# A nanobody against a PqqD family protein

The binder covers a strand, an adjoining loop and nearby helices of a PqqD family protein from Paracoccaceae, a surface that mixes hydrophobic and acidic side chains.

Target sequence: MSYVVSPDCVACDVDGGLAILNLKTNLYFGLDEVGAEVWGLLKEPTSVPELAQSIASNFEVSQAECENDISRLLDEMAQNGLVVRA

Starting nanobody: QVQLQESGGGLVQAGGSLRLSCAASGSISSFSTMGWYRQAPGKQRELVAAISGFGTARYANSVKGRFTISRDNAANTVYLQMNSLKPEDTAVYYCNVKPLLIGPGNAHYWGQGTQVTVSS

Co-folded model of the target and the binder:
Amino acid sequence: MSYVVSPDCVACDVDGGLAILNLKTNLYFGLDEVGAEVWGLLKEPTSVPELAQSIASNFEVSQAECENDISRLLDEMAQNGLVVRA
Amino acid sequence: QVQLQESGGGLVQAGGSLRLSCAASGSISSFSTMGWYRQAPGKQRELVAAISGFGTARYANSVKGRFTISRDNAANTVYLQMNSLKPEDTAVYYCNVKPLLIGPGNAHYWGQGTQVTVSS
Repeated sequence: MSYVVSPDCVACDVDGGLAILNLKTNLYFGLDEVGAEVWGLLKEPTSVPELAQSIASNFEVSQAECENDISRLLDEMAQNGLVVRA
Repeated sequence: QVQLQESGGGLVQAGGSLRLSCAASGSISSFSTMGWYRQAPGKQRELVAAISGFGTARYANSVKGRFTISRDNAANTVYLQMNSLKPEDTAVYYCNVKPLLIGPGNAHYWGQGTQVTVSS
């Protein structure tokens, strides 16, 4: 299962993260530094294991822990229309 | 859901030291920003220190050089080492965890607070 950022969202850089506007709902969201990294990788369709591999290379965490954290984040983003399944 | 439990507060003489701890339980990401805020009577809650998921620490100007924030991701615990304490540091100190995604229905998580009292 791959995800990609929603074309209905616009993002801008803010202090250490991103602000995201969903143009369909007019709701604003914030992502911190790690979330912003995930957003950048999702500009192309990317799977959870691929995201975890890229993110985990910058941290001393297990692949499994990283996949779990990323999956929870993606579920929230999908529920709010920030990402779609590709 | 995240629950935060602070400990380590107390009464200390000016110039002394305290170490605050905050254990997080529940669904917390290793990448979440964790931090400490404080509130003195009659004042607004203010940031003291924060440490990002990447390990980058930030401090209020009033505490730079005296306080150190650190985290132990294996224990889901954040620490605040407070040295050279002043009476002005007297406050309730609150642990804070920022969700990776902030938005409608997603807000910061807060502990109950721990009292720090610095006597002259």

Numbering is sequential along each chain. The nanobody's CDR3 loop follows the target strand, while CDR1 and CDR2 meet the helices. Every structure and binding outcome here comes from computation, not measurement. Each variant is built on and compared with the incumbent, the best design so far.

## P104G

P104G is predicted to leave binding about the same, so the incumbent stays. Pro104 in CDR3 rests on target Leu27 and Phe29, whereas glycine only grazes Phe29 and Asn80. The contacts do not explain why the lost packing costs so little.

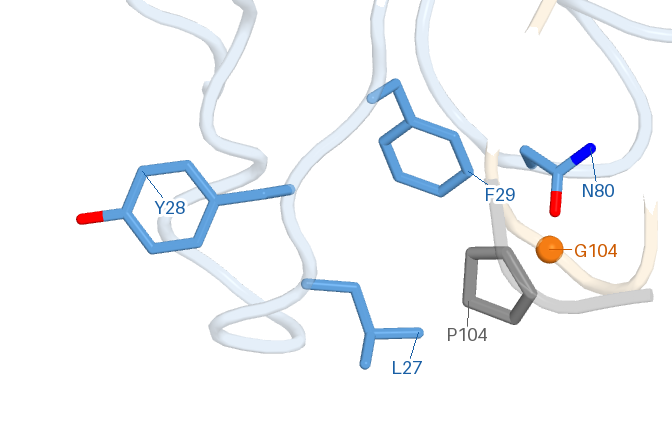
P104G beside target Leu27 and Phe29, with the old side chain gray, the new one orange and target residues blue. These views use one predicted model apiece and draw its polar contacts as dashes; a bond that most other predictions lack is treated as absent in the text.

## F54V, L101F and I102Y

Together, F54V, L101F and I102Y are predicted to weaken binding and are dropped. Binder Phe101 adds target Leu73, and binder Tyr102 lies against target Gly30. However, Val54 in CDR2 loses target Val34, and binder Pro104 leaves target Leu27. No single change can be blamed from this variant.

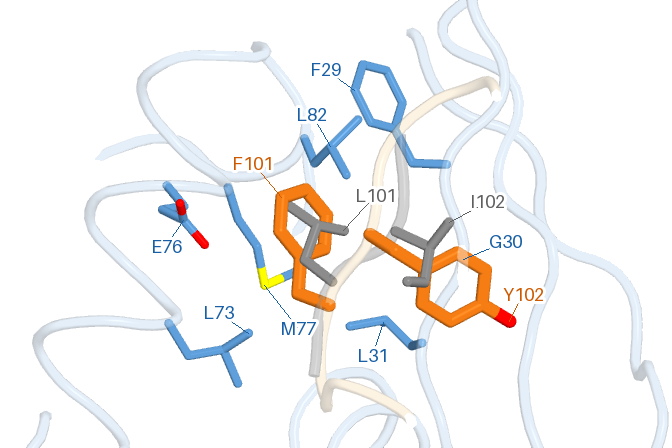
L101F and I102Y near target Phe29, Gly30 and Leu73.

## T33H

With T33H, predicted binding is essentially unchanged, and threonine stays. Both side chains sit at the edge of contact: threonine in CDR1 brushes target Asp32, and histidine brushes Glu33 as well.

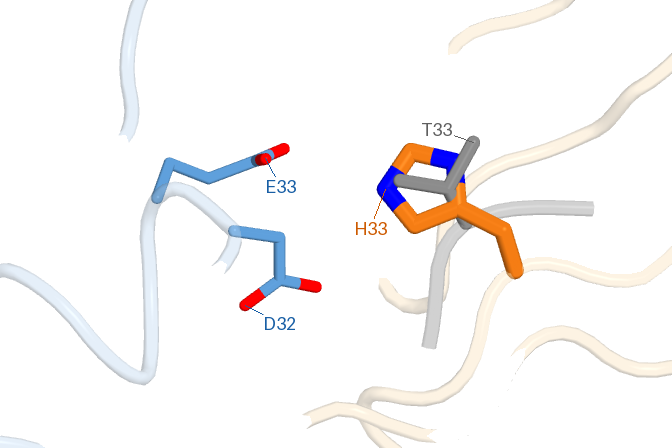
T33H near target Asp32 and Glu33.

## L100S

L100S is predicted to strengthen binding and becomes the incumbent. This CDR3 residue keeps its backbone hydrogen bond to target Asp32 and trades packing against Leu73 for a second bond to the aspartate. Binder Phe31 meanwhile leaves target Val61 and gains Ile70 and Leu73. A small hydroxyl side chain may both satisfy the acid and make room for CDR1.

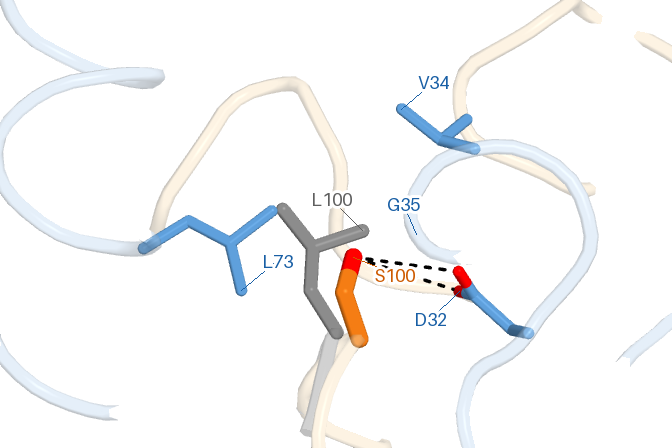
L100S beside target Asp32, Val34 and Leu73.

## S30F, F31S and L101K

The combination of S30F, F31S and L101K is predicted to weaken binding greatly and is discarded. In the incumbent, Ser30 hydrogen-bonds to target Asp69, while the binder's Phe31 and Leu101 occupy largely hydrophobic patches. The variant cannot be placed reliably on the target, so its contacts are unknown. Making two hydrophobic anchors polar is a plausible cause.

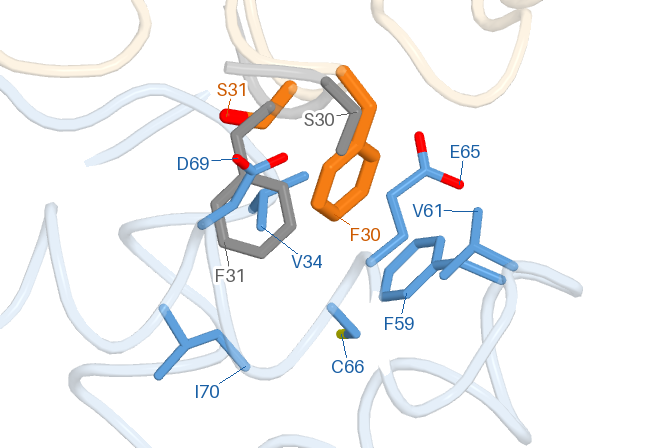
S30F and F31S with target Val34, Phe59 and Asp69.

## F31L, S32V and I102S

F31L, S32V and I102S are jointly predicted to strengthen binding, and all are carried forward. In CDR1, Leu31 keeps the phenylalanine's target partners, including Val34, Ile70 and Leu73, and Val32 just reaches target Asp32. In CDR3, Ser102 retains the backbone pairing with target Gly30 and adds a side-chain hydrogen bond to that backbone. This bond may help, but its share is not isolated.

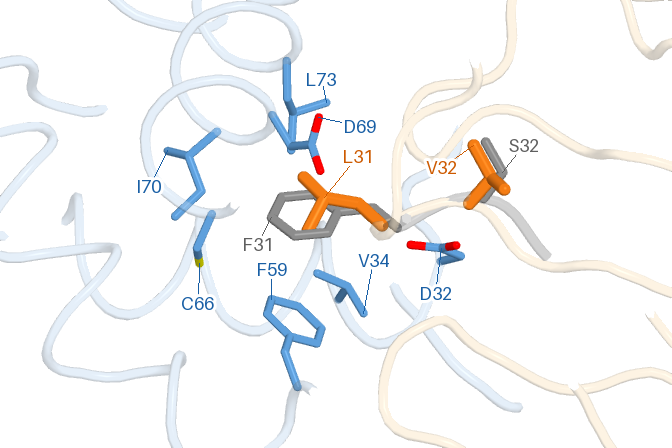
F31L and S32V near target Asp32, Val34, Ile70 and Leu73.

## P104L

P104L is predicted to weaken binding sharply, and proline is retained. Proline lies on target Leu27 and Phe29, but leucine yields no dependable model of the complex. Since glycine is tolerated in the starting design, the difficulty may be leucine's bulk more than the loss of the ring.

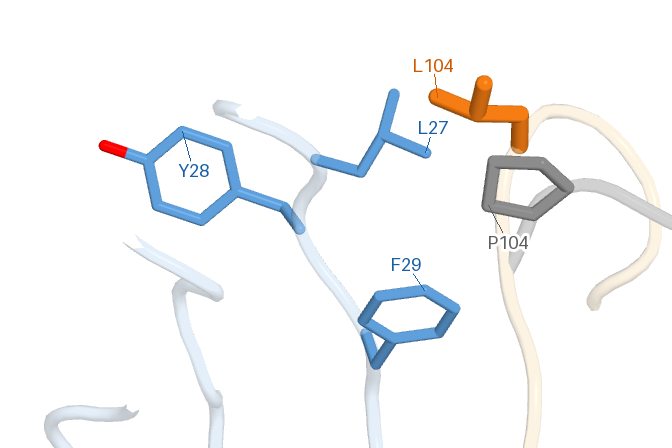
P104L with target Leu27, Tyr28 and Phe29.

## F54L

The change F54L is predicted to weaken binding and is not kept. Leucine in CDR2 still touches target Glu33, Val34 and Phe59 but loses Glu37, Ile55 and Asn58. The broader aromatic ring appears to cover this patch more fully.

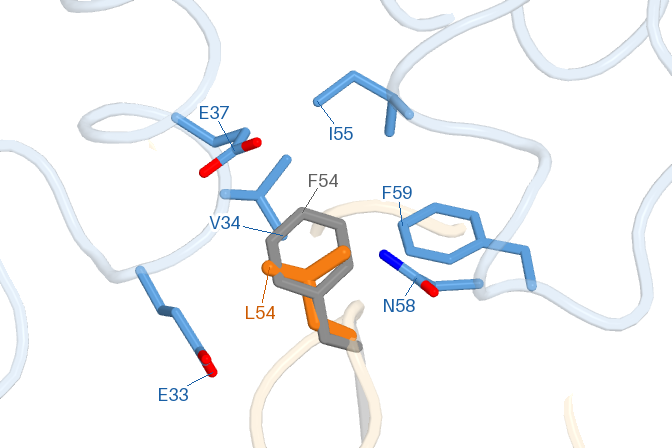
F54L against target Val34, Glu37, Ile55 and Phe59.

## H108D

H108D is predicted to strengthen binding, giving a new incumbent. Neither residue at this CDR3 position makes a lasting target contact, although binder Thr33 gains a backbone hydrogen bond to target Asp32. The effect may be indirect, and local contacts do not explain it.

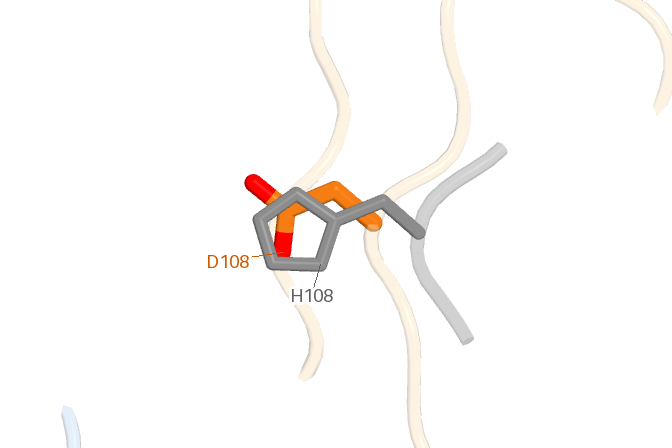
H108D, with no target residue close enough to draw.

## F54E

F54E is predicted to weaken binding greatly, so phenylalanine remains. Glutamate loses packing against target Glu33, Glu37 and Ile55 and brings its negative charge close to Glu37. Binder Ser52 and Thr56 also lose their hydrogen bonds to target Glu33. Repulsion probably compounds the loss of the ring.

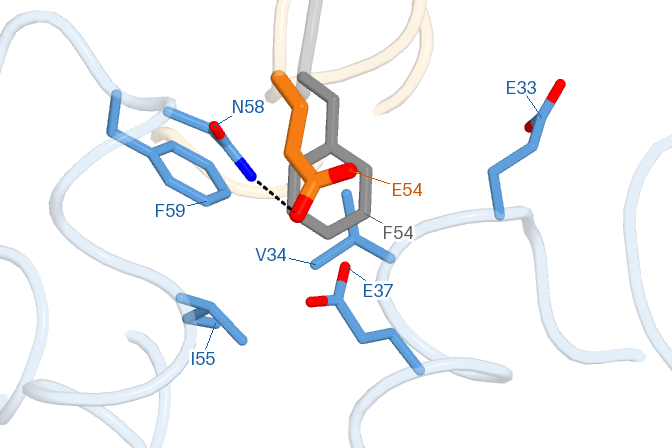
F54E near target Glu33, Glu37 and Phe59.

## S52D

The S52D change is predicted to weaken binding severely and is rejected. Ser52 in CDR2 hydrogen-bonds to target Glu33, whereas aspartate confronts it with a like charge. The binder also loses the bonds from Thr33 to target Asp32 and from Thr56 to target Glu33, and the salt bridge from Arg58 to target Asp15. One misplaced acid seems to unsettle the whole polar network.

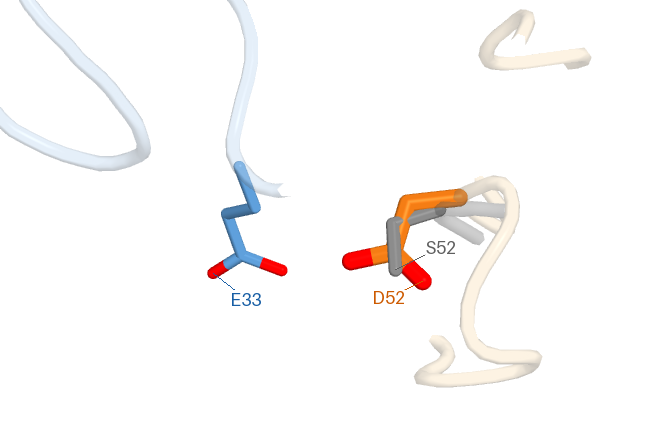
S52D beside target Glu33.

## V32I, L101F and G103P

Made together, V32I, L101F and G103P are predicted to weaken binding greatly, and none is kept. Binder Phe101 adds target Asn80, while Pro103, like the glycine it replaces, only skims the target strand. In CDR1, Ile32 has no lasting contact, Leu31 loses target Ile70, and Ser30 and Thr33 lose backbone hydrogen bonds. That loosening may outweigh the gains, which include a salt bridge from binder Arg58 to target Glu33.

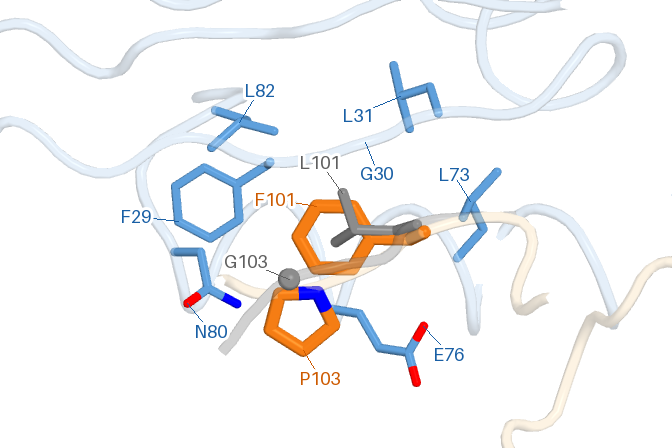
L101F and G103P near target Phe29, Leu73 and Asn80.

## L101F

On its own, L101F is predicted to weaken binding, and leucine stays. The ring keeps leucine's target partners, Phe29, Leu31, Glu76, Met77 and Leu82, and adds Leu73 and Asn80. Yet binder Ser102 loses its side-chain bond to target Gly30. The larger residue may fit this pocket only by shifting CDR3.

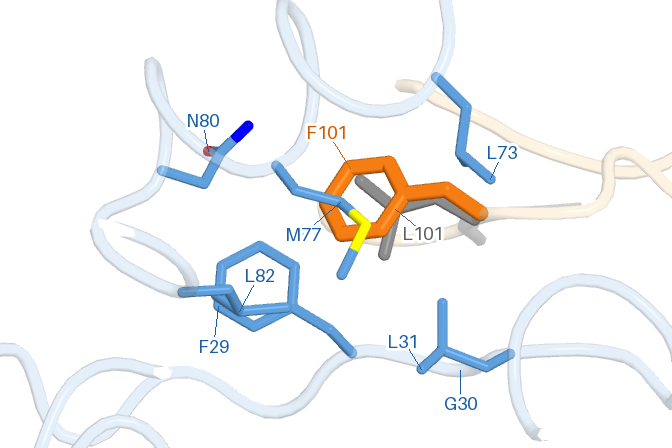
L101F among target Phe29, Leu31, Met77 and Leu82.

## S30R

S30R makes no appreciable difference to predicted binding and is not adopted. Arginine in CDR1 keeps the backbone bond to target Asp69, replaces serine's side-chain bond with a salt bridge, and touches target Val61. The cost of ordering and desolvating a long charged side chain may cancel these gains.

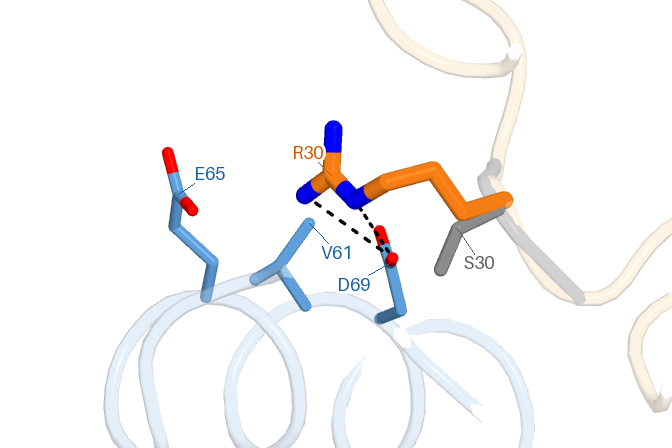
S30R near target Val61, Glu65 and Asp69.

## L31I, F54D and S102V

As a set, L31I, F54D and S102V are predicted to weaken binding sharply, leaving the incumbent in place. Binder Ile31 gains target Phe59 but loses Ile70 and Leu73, and binder Asp54 retains only Phe59. Val102 in CDR3 has no hydroxyl to offer target Gly30. Hydrogen bonds to target Asp32 and Glu33 also disappear, so several causes are plausible.

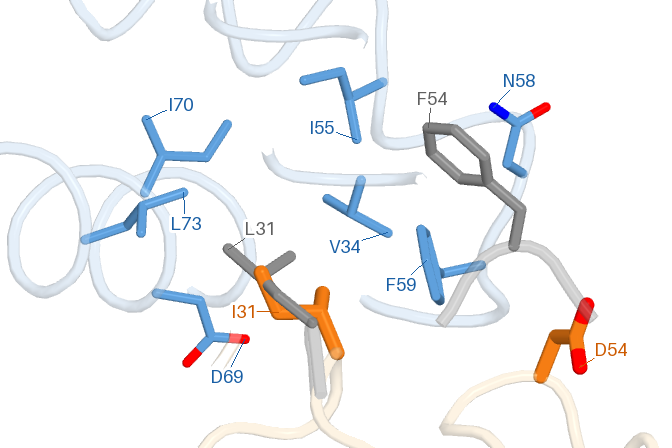
L31I and F54D near target Val34, Phe59, Ile70 and Leu73.

## S100L, L101W and S102F

The changes S100L, L101W and S102F are predicted to weaken binding greatly and are set aside. CDR3 keeps its backbone pairing but loses both serine side-chain bonds, to target Asp32 and Gly30. Binder Trp101 hydrogen-bonds to target Glu76 but no longer touches the target's Leu31, Met77 or Leu82, suggesting that it is too large for the pocket.

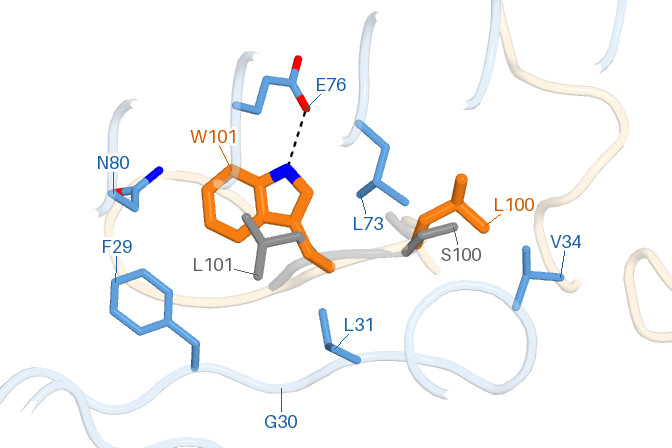
S100L and L101W near target Phe29, Leu73 and Glu76.

## F54M

F54M is predicted to weaken binding, and the incumbent stands. Methionine keeps target Glu33, Val34 and Phe59 and adds Asn58 but, like leucine, misses Glu37 and Ile55. Hydrophobicity alone apparently cannot replace the ring's shape.

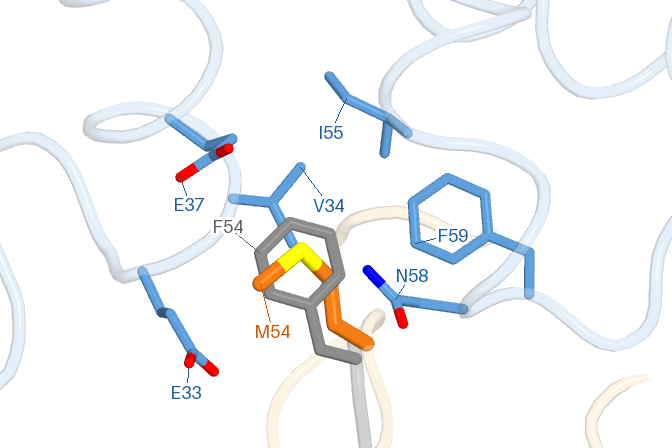
F54M against target Val34, Glu37, Ile55 and Phe59.

## The resulting design

The best design carries F31L, S32V, L100S, I102S and H108D and is predicted to bind far more strongly than the starting nanobody.

Final sequence: QVQLQESGGGLVQAGGSLRLSCAASGSISSLVTMGWYRQAPGKQRELVAAISGFGTARYANSVKGRFTISRDNAANTVYLQMNSLKPEDTAVYYCNVKPSLSGPGNADYWGQGTQVTVSS

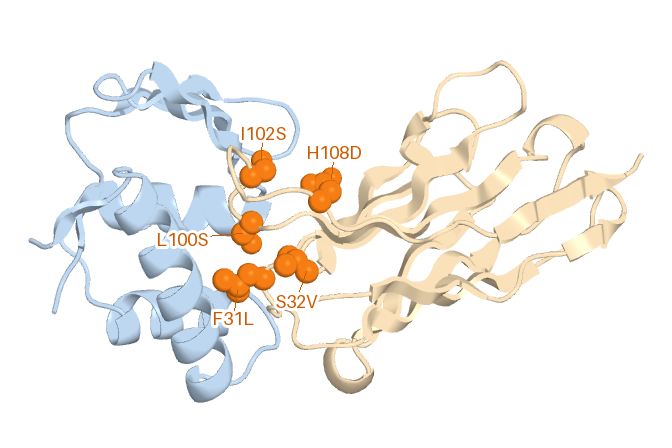
The final complex, with the target pale blue, the binder pale orange and side chains that differ from the start as orange spheres.

## What the target asks of a binder

The predictions favor hydrophobic anchors of particular sizes. Binder position 54 prefers phenylalanine, spanning target Val34, Ile55 and Phe59. Position 101 prefers leucine to aromatic residues in the pocket lined by target Phe29, Leu31, Met77 and Leu82. Position 31 accommodates leucine or phenylalanine against target Ile70 and Leu73.

Around these anchors, the models favor small hydroxyl side chains. Binder Ser100 and Ser102 reinforce backbone pairing with target Asp32 and Gly30, while binder Ser52 and Thr56 bond to target Glu33. Aspartate is favored at position 108, without direct contact.

The predictions argue against acids at binder positions 52 and 54, close to the target's glutamates, and against extra bulk at 101 and 104. Touching more target residues does not by itself improve predicted binding, especially when neighboring hydrogen bonds are lost.